# A nanobody interface with an SH3b domain-containing protein

The target is an SH3b domain-containing protein from Gammaproteobacteria. The site spans a glutamate-rich helical stretch, a surface of strands and the neighbouring loops.

Target sequence: MMVKLKYMKTLLSIALFCSVAPLLHAEDCVKLEEKAEQKEVQIIPRWGMKVIAPTRVYFHSAPSNACKIRDLFMIKTDHITAYSTYDDGQEQWVSIMYFSKRLGDTVQGWSKLKDFEYTGTMSGL

Starting nanobody: QLQLVESGGGLVQAGGSMRLSCAASRNVYALNVGWHRQAPGKQRELVAKIFFDIEYYADSVKGRFTISRDNTKNTVYLQMNSLKVEDTAVYYCAARIRPLREDYWGQGTQVTVSS

The predicted pose of the binder on its target:
Amino acid sequence: MMVKLKYMKTLLSIALFCSVAPLLHAEDCVKLEEKAEQKEVQIIPRWGMKVIAPTRVYFHSAPSNACKIRDLFMIKTDHITAYSTYDDGQEQWVSIMYFSKRLGDTVQGWSKLKDFEYTGTMSGL
Amino acid sequence: QLQLVESGGGLVQAGGSMRLSCAASRNVYALNVGWHRQAPGKQRELVAKIFFDIEYYADSVKGRFTISRDNTKNTVYLQMNSLKVEDTAVYYCAARIRPLREDYWGQGTQVTVSS
Repeated sequence: MMVKLKYMKTLLSIALFCSVAPLLHAEDCVKLEEKAEQKEVQIIPRWGMKVIAPTRVYFHSAPSNACKIRDLFMIKTDHITAYSTYDDGQEQWVSIMYFSKRLGDTVQGWSKLKDFEYTGTMSGL
Repeated sequence: QLQLVESGGGLVQAGGSMRLSCAASRNVYALNVGWHRQAPGKQRELVAKIFFDIEYYADSVKGRFTISRDNTKNTVYLQMNSLKVEDTAVYYCAARIRPLREDYWGQGTQVTVSS
């Protein structure tokens, strides 16, 4: 009887953690994106860049691995416009816009700067 | 230019439900779209926002309001349940193009919750 009660309480606690984690994650990413906007370094004039990473390069709603947007990615040779950088203390993130042929529209988000190679400035300098 | 048009506001009894719509002039899937509200004599506040599959809610509306998107109609919705008199405000749809630091606002729709 006592073992059964402890097990049920443990299961309930695990279920609660699973239910809460997605909400806390979303709030943390919104707050981080706000912080990043205040701390970011503008790229003036804007950079053109291309994806050089051999694997999928995902968009993030904020400059953190925890803020990855599922199913939204770029592949090698895709081109983007880079607007700013953010240093999270471990690596550089870049705020970008990308025209997605699949979506027929421009996508915005954060990705890791290391996954791109500079190709030129947007002002033609 | 991005144009946003809100609809669905009006008068509702406390405890009732209402759904607001925000029709966009282009695809909303890749947009950061949110609902804000401004009650008389108060500052405008964020209520909810959606960006791809990520949803955010203000603490005051969690569990009562739901933001959603229909990409085939270029429309974002705010489903408001268990409405309180304190929810009375003008509700605005807004979109942000964050890398450009550009904000686009609708004209607003009035929501009045009567006791």

Every structure and binding outcome here is a computed prediction, not a measurement. Numbering runs sequentially along each chain, without an antibody scheme. Each variant is built on and compared with the best design so far, and its replacements carry forward only where stated.

## The binding loops and the target strands

The first variant changes E to I at position 55 in CDR2, where the glutamate only grazes target A26. Predicted affinity increases, and I55 is kept. The isoleucine is just as peripheral, and binder A30 loses its packing on target V107, so the contacts do not explain the gain.

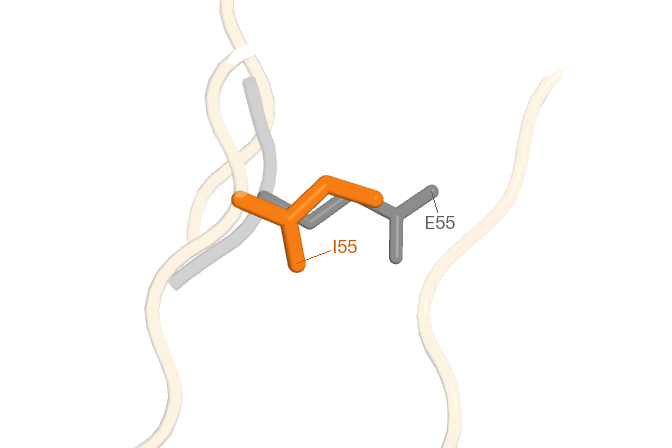
E to I at position 55, old side chain gray and new orange; target residues, blue in other close-ups, are too distant to appear. The close-ups each come from a single predicted structure, whose polar contacts are dashed; a bond that most other predictions lack is treated as absent in the text.

Next come Y to F at position 29, which rests on target L103, and P to R at position 99, which lies against target Y83, M97 and Q108. Binding is expected to decrease sharply. The model finds no reliable pose, so neither new contacts nor individual blame can be assigned.

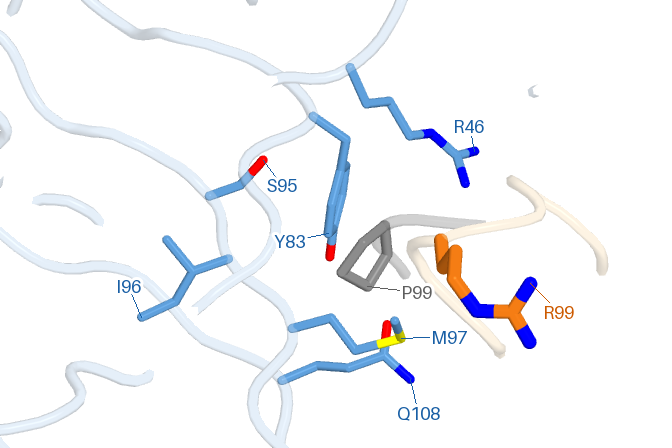
P to R at position 99, with target R46, Y83, M97 and Q108.

A to V at position 30 accompanies F to Y at position 52. The alanine skims target T106, V107 and Q108, while the phenylalanine contacts target I69, L72 and V107. The model says the pair likely enhances binding, and both are kept. Binder V30 packs against target D105 and V107 and makes a backbone hydrogen bond to Q108, whose backbone also bonds to binder Y52. Binder N27 engages target D105 too. Either replacement could supply the apparently closer fit.

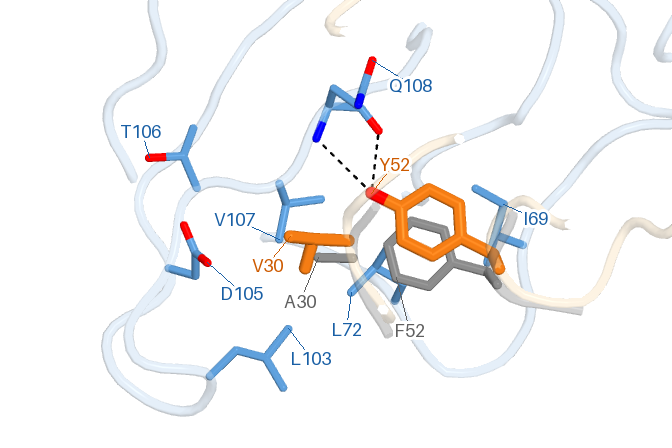
F to Y at position 52 and A to V at position 30, with target I69, L72, V107 and Q108.

N to T at position 32, on the fringe of target Q108, is paired with R to K at position 96, which has a salt bridge to target E37 and a backbone hydrogen bond to Q108. Predicted binding is severely impaired. T32 stays marginal and K96 keeps the bridge, but the Q108 bond disappears, as does the backbone bond from binder N27 to target D105. Conserving charge appears insufficient, though the two effects are not separated.

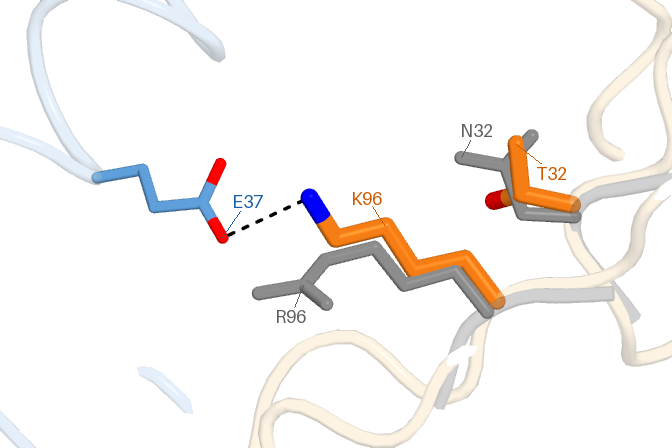
R to K at position 96 and N to T at position 32, with target E37.

L to F at position 100 enlarges a CDR3 side chain seated on target Y83 and M97. Computed affinity decreases. Phenylalanine keeps both partners, so the contacts give no clear cause; a flat ring may fit less well than branched leucine.

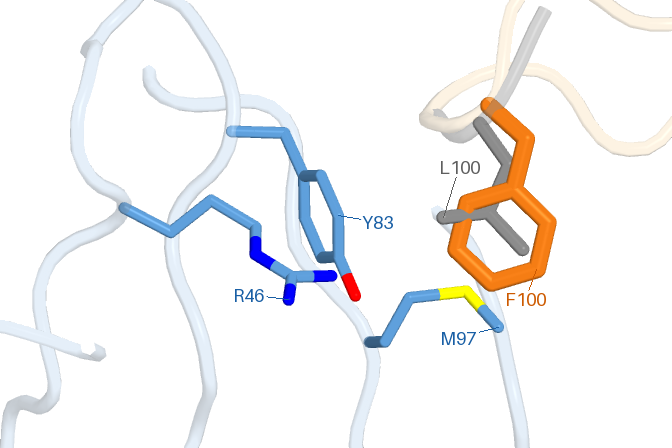
L to F at position 100, with target R46, Y83 and M97.

## CDR1 and CDR2 around target Q108

F to K at position 51 replaces a ring lying against target S61 and Q108. Binding is expected to decrease. Lysine trades that packing for a salt bridge to target E33, and binder V30 loses its bond to target Q108. The ion pair probably cannot repay the loss of aromatic surface.

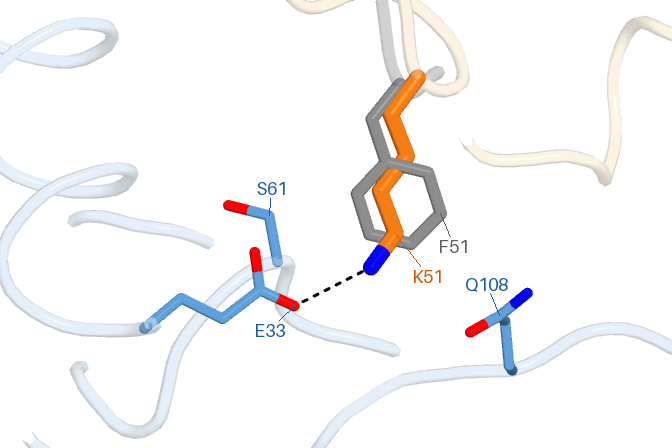
F to K at position 51, with target E33, S61 and Q108.

L to N at position 31 alters a residue that only brushes target Q108. By the model, this likely has no effect on binding. Asparagine is equally remote, suggesting a tolerant position, although binder V30 again loses its Q108 bond.

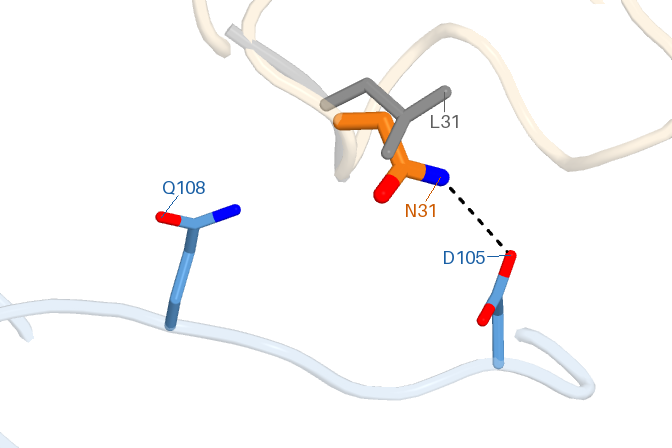
L to N at position 31, with target D105 and Q108.

V to Q at position 30 comes with L to M at position 100. The valine contacts target D105, V107 and Q108, and the leucine target Y83 and M97. Modelled binding is impaired. Q30 adds a hydrogen bond to target D105, but binder N27 loses its hold there, and M100 misses target M97. Either loss might outweigh the new bond.

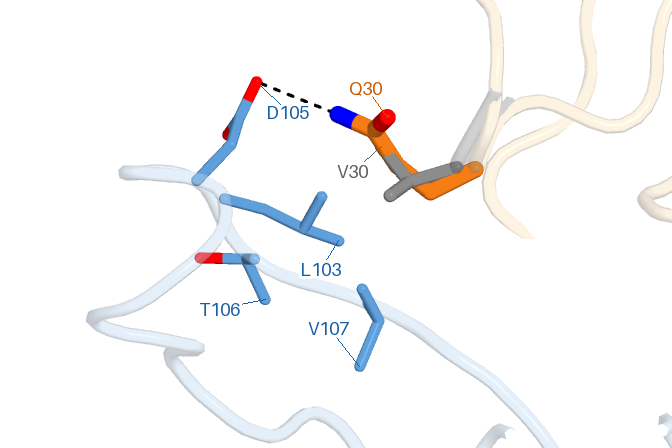
V to Q at position 30, with target L103, D105, T106 and V107.

Y to I at position 29 and Y to G at position 52 remove two rings. The first leans on target L103; the second covers target I69 and L72 and bonds to the Q108 backbone. Predicted affinity increases, and both replacements are kept. The new residues hardly reach the target, and binder V30 loses its Q108 bond. However, binder N27 gains a hydrogen bond to target D105, while target E33 gains a hydrogen bond from binder N32 and a salt bridge from K49. Shedding bulk may let the nanobody settle into these polar contacts.

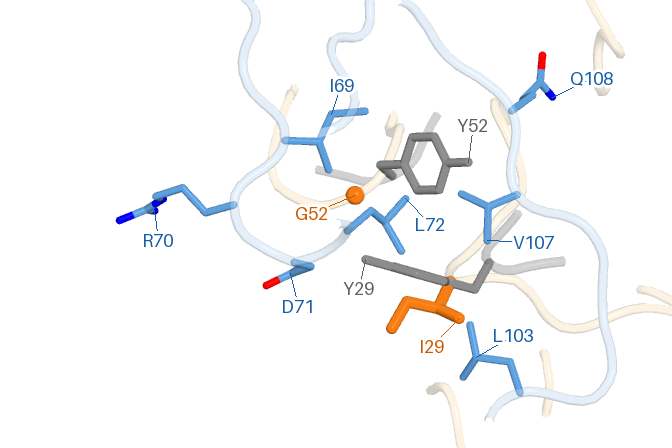
Y to G at position 52 and Y to I at position 29, with target I69, L72, L103 and Q108.

## CDR3 and the CDR2 flank

E to R at position 102 reverses a charge with no lasting target contact. Binding is expected to stay level. Arginine finds no partner either, which probably explains its indifference to the site's acidity.

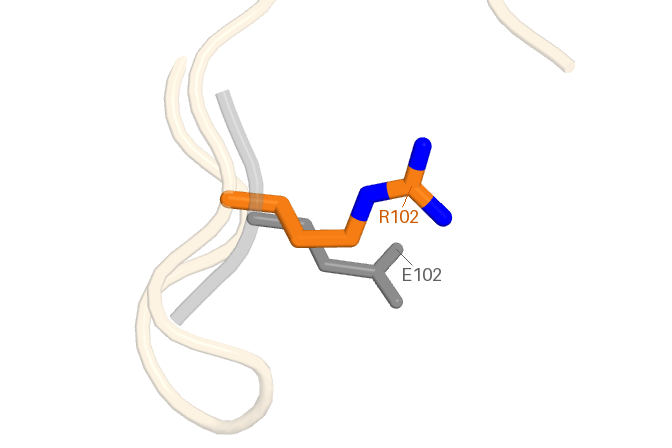
E to R at position 102, with no target residue near enough to draw.

I to M at position 54, which sits on target S61, C67 and K68, is combined with L to G at position 100, over target Y83 and M97. The model suggests diminished binding. M54 shifts to target I69, G100 makes no steady contact, and several contacts elsewhere rearrange. Uncovering the hydrophobic strand patch is a plausible cause, though not an isolated one.

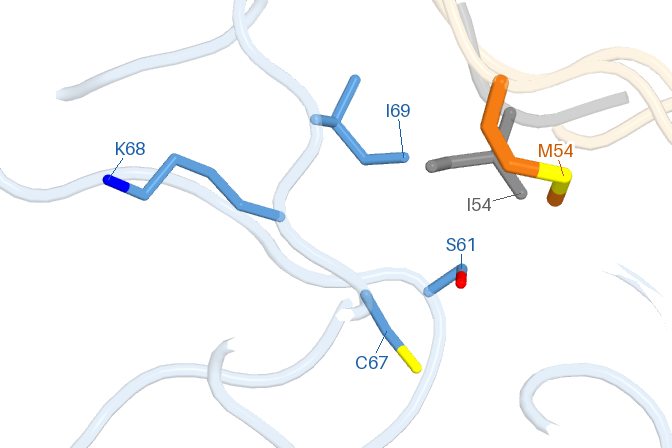
I to M at position 54, with target S61, C67, K68 and I69.

K to L at position 49, the salt-bridge partner of target E33, joins I to F at position 54, against target S61, C67 and K68. Predicted binding is essentially unchanged. The bridge goes, as does another between binder K62 and target E27, but F54 spreads across target A26, C29, V30 and S61. Added packing may offset the polar losses.

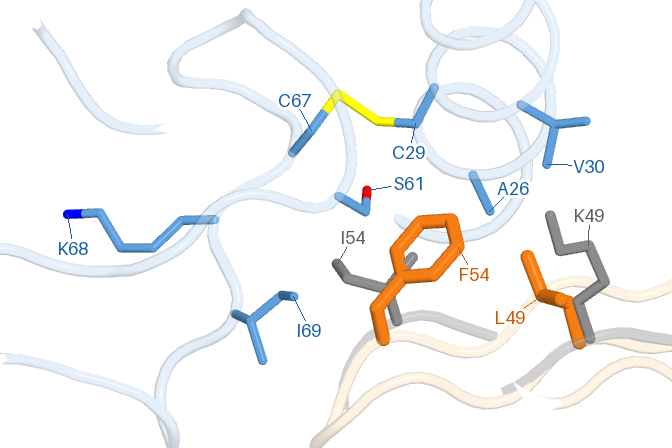
I to F at position 54 and K to L at position 49, with target A26, C29, V30 and S61.

I to Y at position 54, on that same loop surface, comes with P to A at position 99, against target Y83, M97 and Q108. Computed affinity falls steeply. Y54 bonds to the backbone of target A26, and A99 makes backbone bonds to target R46 and Q108. Yet binder F51 and R96 lose their Q108 contacts, and K49 its salt bridge. Proline's rigidity may hold CDR3 in register, although the tyrosine could also contribute.

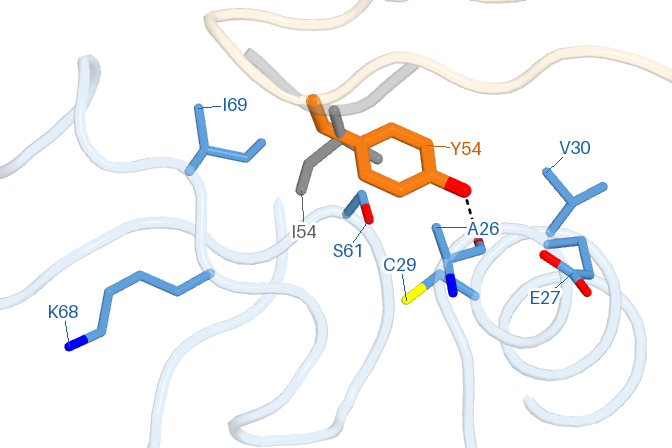
I to Y at position 54, with target A26, C29, S61 and K68.

F to Y at position 51 adds a hydroxyl to the ring touching target S61, I69 and Q108. Alongside it, R to G at position 101 removes a side chain linked to target E40 and the E37 backbone. Binding is expected to hold steady. Y51 retains the packing and adds target L72 and a bond to the Q108 backbone, while G101 disengages. The effects may cancel, or both may be small.

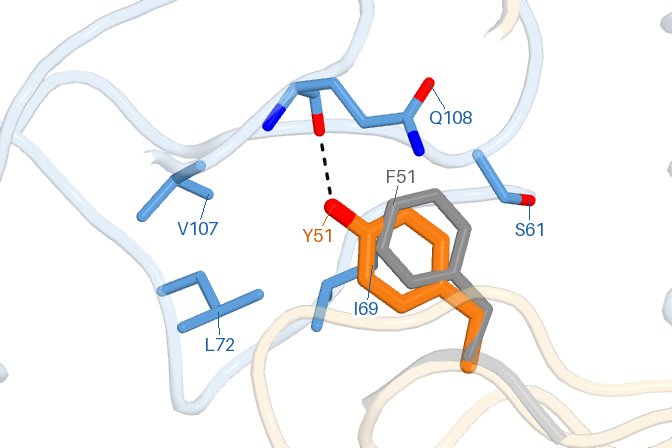
F to Y at position 51, with target S61, I69, L72 and Q108.

## The strand surface and its borders

V to Y at position 30, now against target T106 and V107, is paired with P to R at position 99, on target Y83, M97 and Q108. The model points to greatly diminished binding. Y30 reaches target L72, L103 and V107, but binder R26, N27 and N32 lose hydrogen bonds. R99 leaves target Y83 and approaches the like charge of target R46. Repulsion, loss of proline's constraint and a displaced CDR1 are all possible causes.

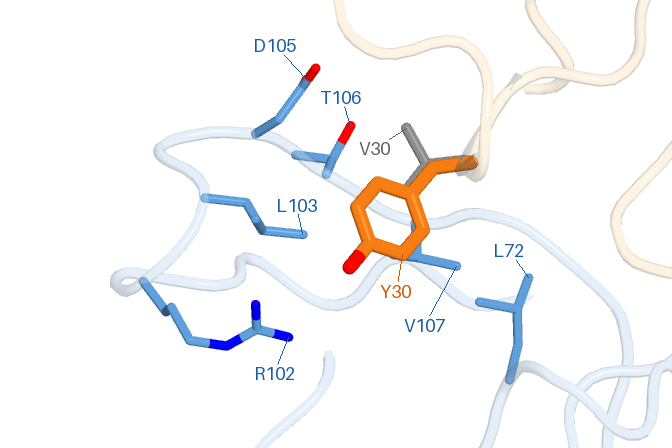
V to Y at position 30, with target L72, L103, T106 and V107.

N to D at position 32, hydrogen-bonded to target E33, accompanies I to L at position 54, on target S61, C67 and K68. Modelled binding is about the same. D32 puts a negative charge beside target E33, while L54 rests on target C67 and I69. The lost hydrogen bond seems dispensable in this setting.

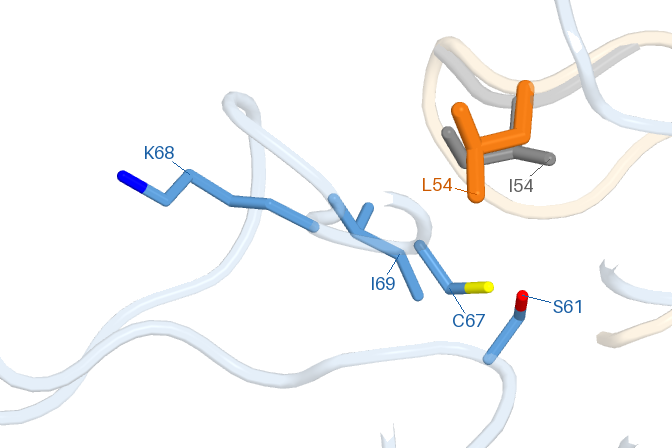
I to L at position 54, with target S61, C67, K68 and I69.

I to L at position 54 recurs from the same starting contacts, now with N to H at position 27, which packs against and hydrogen-bonds to target D105. Predicted affinity roughly matches the best design so far. H27 preserves those interactions, and L54 covers target C67, K68 and I69. Both appear to be adequate substitutes.

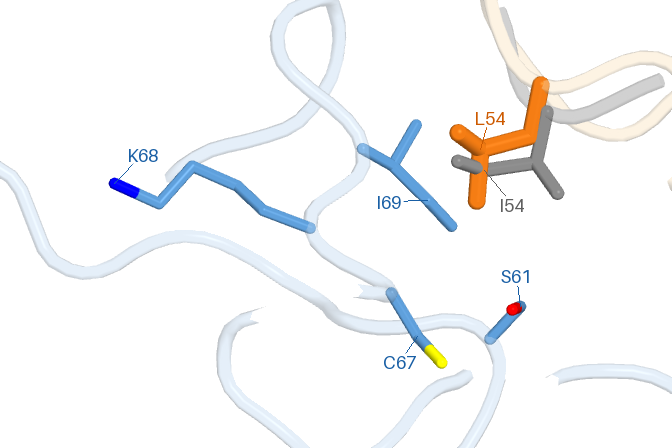
I to L at position 54, beside target S61, C67, K68 and I69.

G to M at position 52, scarcely in reach of target I69 and D71, comes with I to L at position 97, against target M97. Binding is expected to decrease greatly. L97 keeps its partner and M52 contacts target I69 and L72, but binder R26, N27 and N32 lose hydrogen bonds. Renewed bulk may disturb the seating that glycine allows, though altered branching at position 97 cannot be excluded.

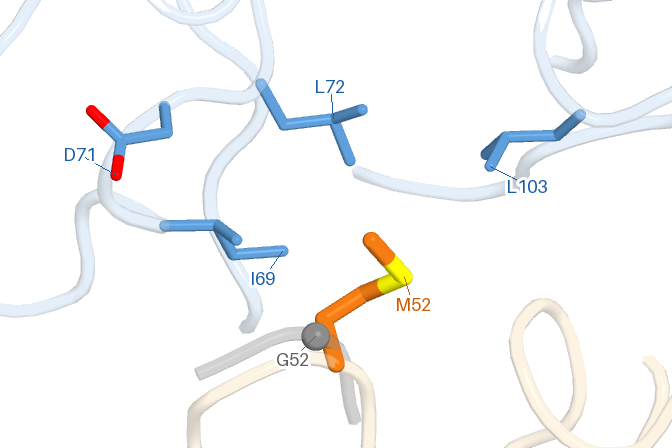
G to M at position 52, with target I69, D71, L72 and L103.

## The interface as a whole

The best design overall carries I29, V30, G52 and I55, and is predicted to bind far better than the start, with a confidently modelled interface.

Its sequence: QLQLVESGGGLVQAGGSMRLSCAASRNVIVLNVGWHRQAPGKQRELVAKIFGDIIYYADSVKGRFTISRDNTKNTVYLQMNSLKVEDTAVYYCAARIRPLREDYWGQGTQVTVSS

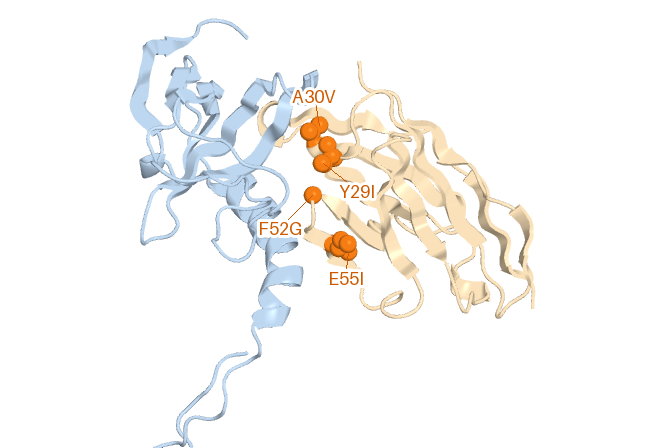
The whole complex, target pale blue and binder pale orange, with side chains that differ from the start as orange spheres.

The predictions favor a CDR3 that covers target Y83 and M97 with I97, P99 and L100, while R96, R98 and R101 meet the target's glutamates. In CDR1 they favor a compact hydrophobic residue at position 30 and a hydrogen-bonding partner for target D105 at position 27. In CDR2 they favor an aromatic ring at position 51, a hydrophobic residue at 54, and glycine at 52 in company with I29. Binder positions 31 and 102 appear tolerant.

The changes to avoid are lysine at position 51 and replacements of L100, and, on the evidence of paired replacements only, loss of P99 or R96 and residues larger than valine at position 30. Extra contacts alone do not ensure stronger predicted binding, especially when they displace existing hydrogen bonds to the target strand running from D105 to Q108.